# Designing an antibody Fv against a HicA family toxin

The target was a bacterial HicA family toxin from a type II toxin-antitoxin system.

Target sequence: MTRLPRVTGRELVGALQRAGYRLTHIRGSHHYLRRGEGPGLVVVPVHGNRDLPTGTLRAILRQAGIAPELLLPRMLAWRGASTQRCR

Starting Fv: VH: QVQLVQSGAEVKKPGASVKVSCKASGYTSDNSMMNWVRQAPRQGLEWMGMITDDLDLTRYAQKFKDRVTMTRDTSTSTVYMELSSLRSEDTAVYYCARKDYDDDDDDGSEYWGQGTLVTVSS VL: DIVMTQTPLSLSVTPGQPASISCRSSESLVDFEGYTLLYWYLHKPGQPPQLLIYLASNRASGVPDRFSGSGSGTDFTLKISRVEAEDVGVYYCMQSLEFPYTFGGGTKVEIK

All structures and binding effects described here came from computed models of the complex, not from measurements.

## Heavy-chain CDR-H3 and CDR-H1

Heavy-chain D102E (numbered sequentially along each chain) was predicted to be tolerated, with no advantage over the starting design, which remained the incumbent. The aspartate had only grazed target S29 and H47, and the longer glutamate found no lasting partner.

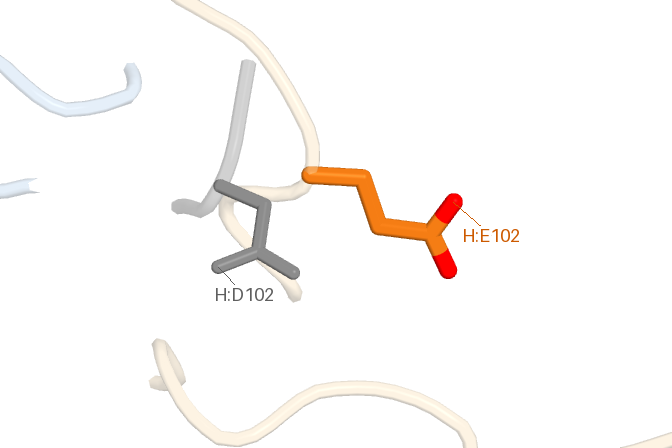
Heavy-chain D102E, with no target residue near enough to draw; close-ups show the old side chain in gray, the new one in orange and any target residues in blue. Only one of the repeated predictions is pictured each time, with dashes for its possible hydrogen bonds; a bond that most other predictions lack is treated as absent in the text.

Heavy-chain M34I left predicted affinity about the same and was not kept. Neither side chain engaged the target steadily, although contacts shifted elsewhere. Heavy-chain D54 traded a backbone hydrogen bond to target R10 for a salt bridge, while heavy-chain R59 approached the like-charged target R22. Heavy-chain L55 lost contact with target R10, as did light-chain F32 with target Q63.

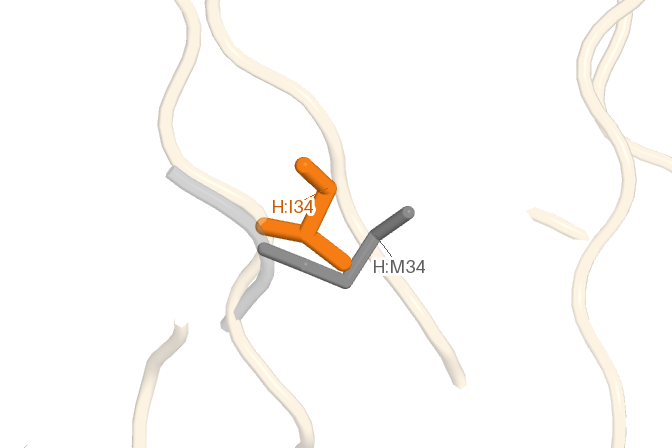
Heavy-chain M34I, with no target residue close enough to show.

## Light-chain CDR-L3 and the target strand

Light-chain F99K was predicted to weaken binding. The phenylalanine had lain against target L23, T24 and H25, and its backbone had hydrogen-bonded to that of T24. The variant could not be placed reliably on the target, but a flexible, charged lysine was plausibly a poor substitute for the flat ring.

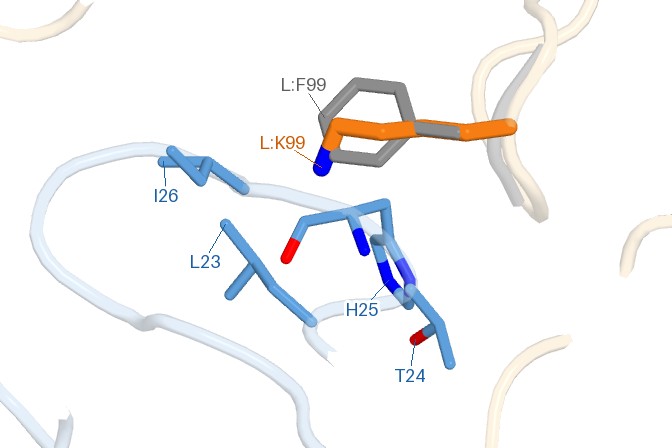
Light-chain F99K, superimposed on the incumbent's pose, with target L23, T24, H25 and I26.

Light-chain F99D also underperformed in silico. Its binding geometry was uncertain, so new contacts could not be assigned. With both charges disfavored, losing the ring's fit against target L23 to H25 seemed a likelier cause than the sign of the charge.

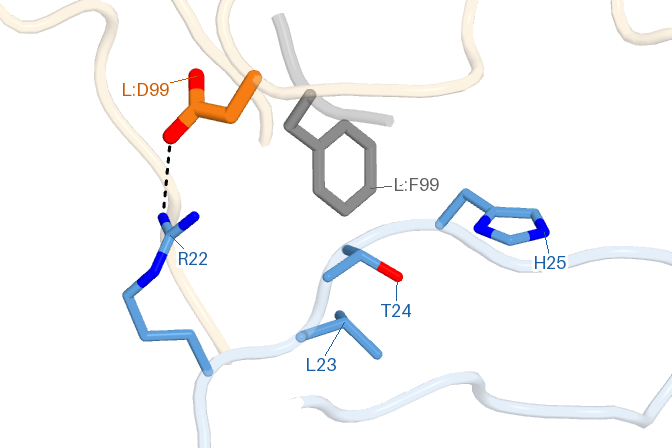
Light-chain F99D beside target R22, L23, T24 and H25.

## CDR-H2 and CDR-L1

With heavy-chain L57F, predicted affinity decreased. The leucine had made marginal contact with target V13, Q17 and L23. A bulkier, rigid ring may have been hard to accommodate there, although the modelled complex was too uncertain to show this.

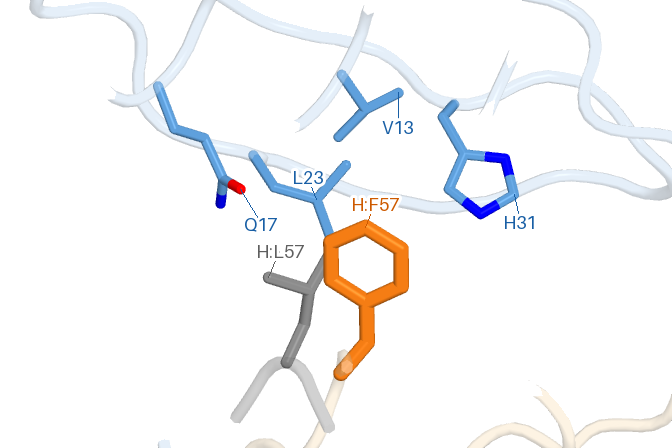
Heavy-chain L57F with target V13, Q17, L23 and H31.

The light-chain D31Y variant was predicted to bind worse. The aspartate had rested against target Y32 and hydrogen-bonded to it, whereas the variant yielded no dependable arrangement. Tyrosine added bulk and removed a negative charge near target R27, and either change could have mattered.

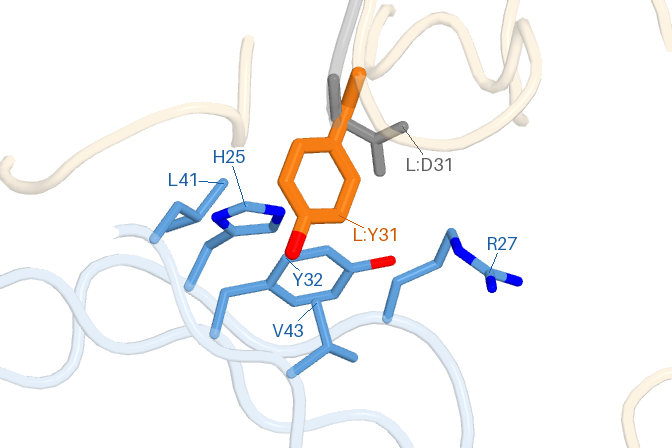
Light-chain D31Y, overlaid on the incumbent's pose, with target H25, R27, Y32, L41 and V43.

## The heavy chain at the target loops

Heavy-chain D103T was predicted to be neutral. A glancing contact with target S29 became a hydrogen bond between the two backbones, but the added bond brought no evident benefit, and the incumbent stayed.

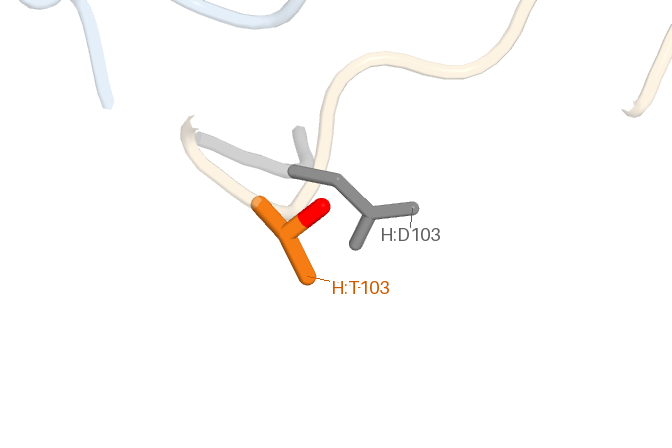
Heavy-chain D103T, with no target residue within drawing range.

Heavy-chain D104N performed about as well as the incumbent in silico. The aspartate had skimmed target R27 through H30, while the uncharged asparagine held no consistent contact. Elsewhere, heavy-chain D54 settled against target R10, and light-chain F32 left target Q63. This particular negative charge appeared dispensable.

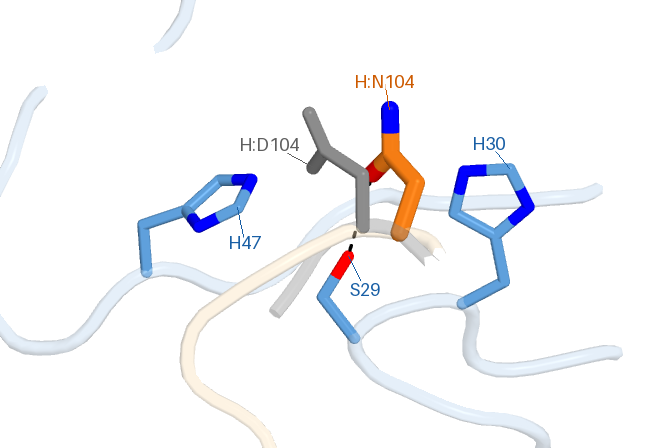
Heavy-chain D104N near target S29, H30 and H47.

Predicted affinity was essentially unchanged by heavy-chain N31H. The asparagine had hydrogen-bonded to the backbone of target G48, and the histidine leaned against that glycine instead, apparently an even exchange.

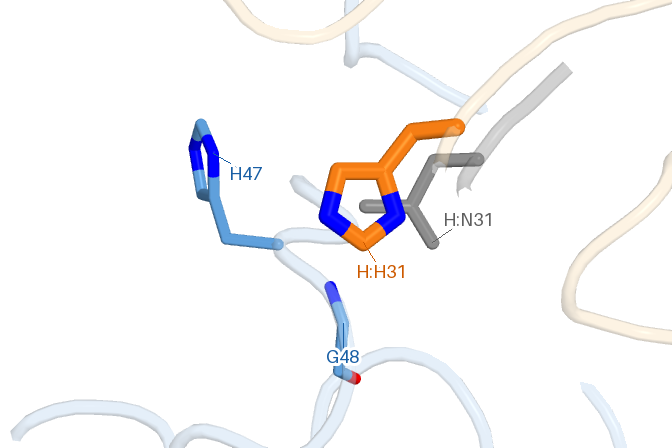
Heavy-chain N31H next to target H47 and G48.

## The light chain along target L23 to R27

Light-chain F99T was predicted to be damaging, leaving the starting design still the incumbent. No trustworthy placement emerged for the variant. Threonine, uncharged but small and branched, probably could not reproduce the ring's fit over target L23, T24 and H25.

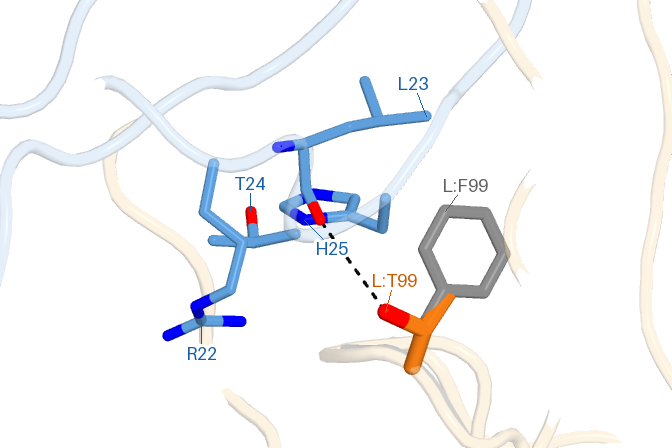
Light-chain F99T with target R22, L23, T24 and H25.

Light-chain L37D was predicted to strengthen binding and became part of the incumbent. The leucine had pressed against target H25 and R27, whereas the aspartate only brushed them, and heavy-chain D54 lost its backbone hydrogen bond to target R10. These contacts did not explain the gain. A carboxylate may have suited the positive charge of target R27 even without a direct salt bridge.

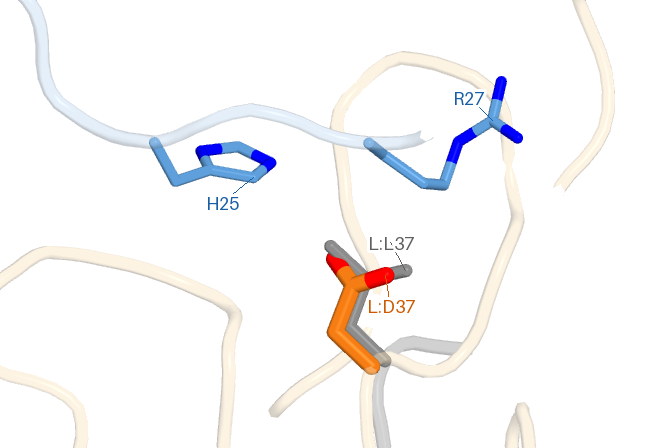
Light-chain L37D beside target H25 and R27.

## CDR-H2 and the target helix

Heavy-chain L57T outperformed the new incumbent in silico and was carried forward. Where leucine had made only faint contacts, threonine hydrogen-bonded to target Q17 and nestled against target L23. Its hydroxyl and methyl groups plausibly matched this partly polar site better than leucine or phenylalanine. Meanwhile, heavy-chain N31 switched its hydrogen bond from target G48 to R10, and heavy-chain Y101 lost contact with target S29.

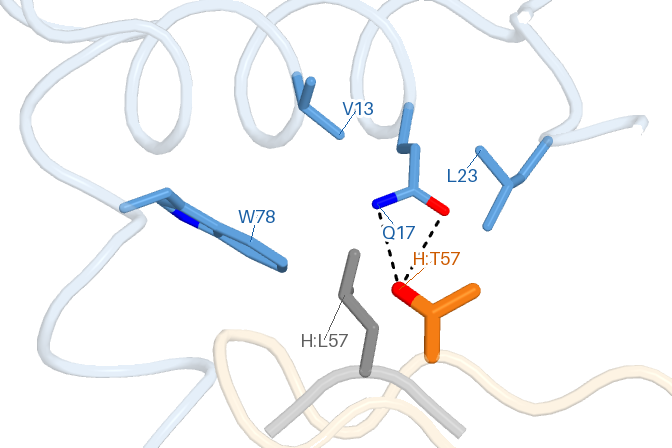
Heavy-chain L57T among target V13, Q17, L23 and W78.

## CDR-H3 near target H47

Heavy-chain D102S made no appreciable difference to predicted binding. In the incumbent, the aspartate now had a backbone hydrogen bond to target H47. Serine lost it without finding another partner, suggesting that the bond contributed little.

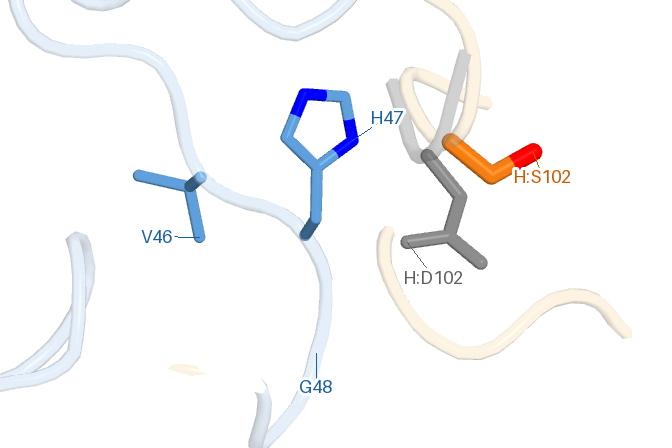
Heavy-chain D102S with target V46, H47 and G48.

Heavy-chain D102E, tried on this updated background, was again predicted to be tolerated. Glutamate preserved both the charge and the backbone hydrogen bond to target H47. Neither replacement at this position was adopted.

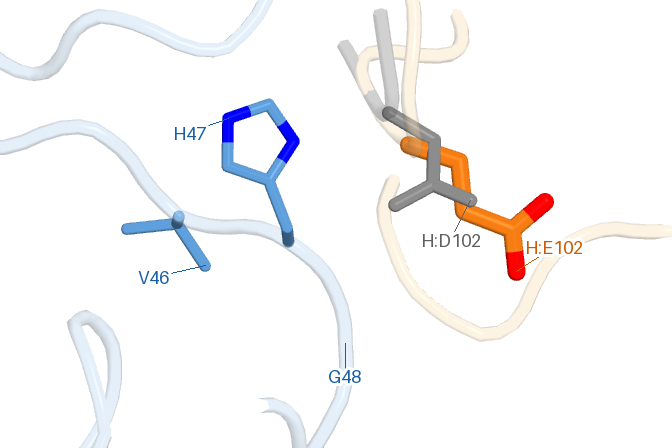
Heavy-chain D102E with target V46, H47 and G48.

## CDR-H1 and CDR-L3

With heavy-chain N31G + light-chain E98T, predicted affinity increased greatly, and this variant became the incumbent. Glycine gave up the asparagine's hydrogen bond to target R10, keeping only slight contact. The light-chain threonine, like the glutamate before it, scarcely reached target T24 and H25.

Around them, target R10 gained a backbone hydrogen bond with heavy-chain D30 and a salt bridge with heavy-chain D54. Heavy-chain Y101 shifted from target G28 to S29, and heavy-chain D102 lost its bond to target H47. Glycine may have made room for the acidic residues to engage target R10, but neither replacement was tested alone, so the credit could not be assigned.

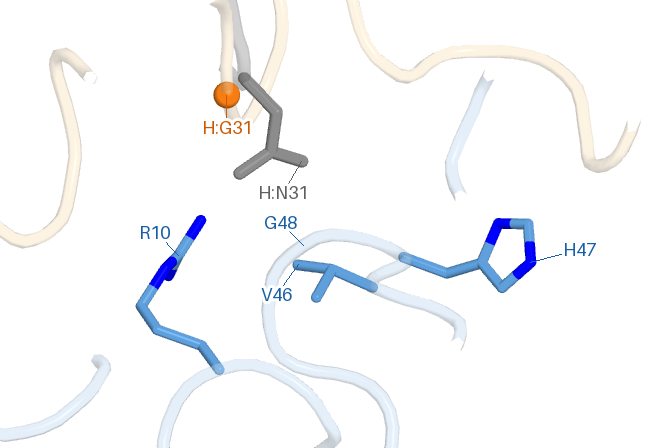
Heavy-chain N31G with target R10, V46, H47 and G48.

## CDR-H3 and CDR-L3

Heavy-chain D106R roughly matched the incumbent in silico and was not retained. The aspartate had been at the fringe of target R27 and G28. The arginine made no persistent contact, while heavy-chain D103 came to rest against target H47. The position was probably too peripheral for even a charge reversal to matter.

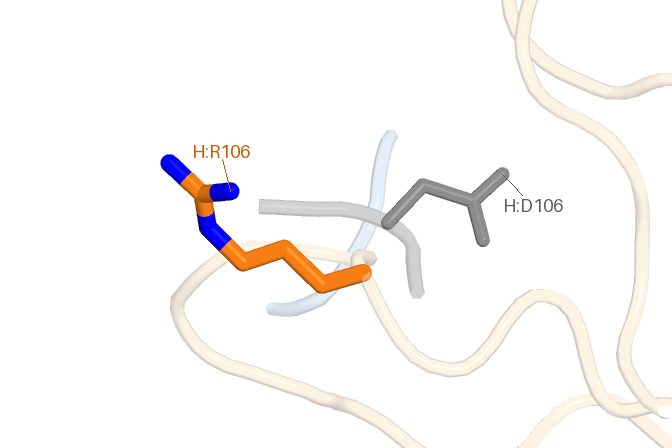
Heavy-chain D106R, with the earlier binder superimposed on the new pose and no target residue near enough to draw.

The light-chain F99W variant was predicted to bind much worse. Tryptophan kept the contacts with target L23, T24 and H25, including the backbone hydrogen bond, and also reached I26. Light-chain F32 gained contact with target V43, and light-chain T98 bonded to the backbone of target T24. However, the hydrogen bonds from heavy-chain D30 to target R10 and from heavy-chain T57 to target Q17 disappeared. The larger ring may have shifted the Fv, adding local contacts at the expense of its hold on the target helix.

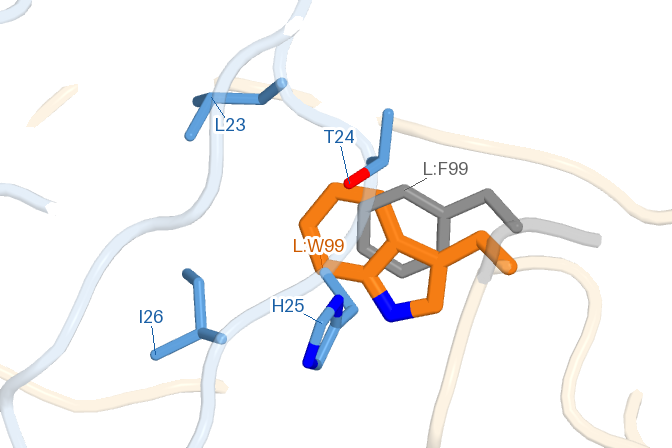
Light-chain F99W against target L23, T24, H25 and I26.

## The whole interface

The best design carried heavy-chain N31G + L57T and light-chain L37D + E98T. Its interface was modelled with confidence, and it was predicted to bind far better than the starting Fv.

Final Fv: VH: QVQLVQSGAEVKKPGASVKVSCKASGYTSDGSMMNWVRQAPRQGLEWMGMITDDLDTTRYAQKFKDRVTMTRDTSTSTVYMELSSLRSEDTAVYYCARKDYDDDDDDGSEYWGQGTLVTVSS VL: DIVMTQTPLSLSVTPGQPASISCRSSESLVDFEGYTDLYWYLHKPGQPPQLLIYLASNRASGVPDRFSGSGSGTDFTLKISRVEAEDVGVYYCMQSLTFPYTFGGGTKVEIK

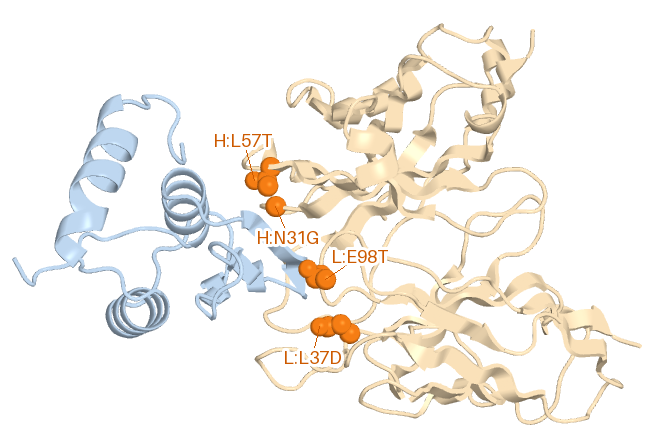
The final complex, with the target in pale blue, the binder in pale orange and the side chains that differ from the start as orange spheres.

Along the target strand from L23 to I26, the predictions favored close-fitting aromatic and nonpolar side chains: light-chain F99 and Y101, and heavy-chain M33 and Y101. Hydrogen bonds involving backbone atoms supported them at light-chain L97, F99 and Y101. Phenylalanine was preferred at light-chain position 99 over every charged, smaller or larger alternative tried.

Around the target's R27 and R10, the favored design was acidic. Light-chain D31 and E33 and heavy-chain D105 formed salt bridges with target R27, the first two also hydrogen-bonding to target Y32, and aspartate was preferred to leucine at nearby light-chain position 37. Heavy-chain D30 and D54 held target R10 once heavy-chain G31 and light-chain T98 were introduced together. Further along the helix, target Q17 was best met by a small, polar threonine at heavy-chain position 57.

The predictions argued against replacing light-chain F99 or putting bulky aromatics at light-chain position 31 or heavy-chain position 57. They offered little reward for the replacements tried at heavy-chain positions 34, 102 to 104 and 106.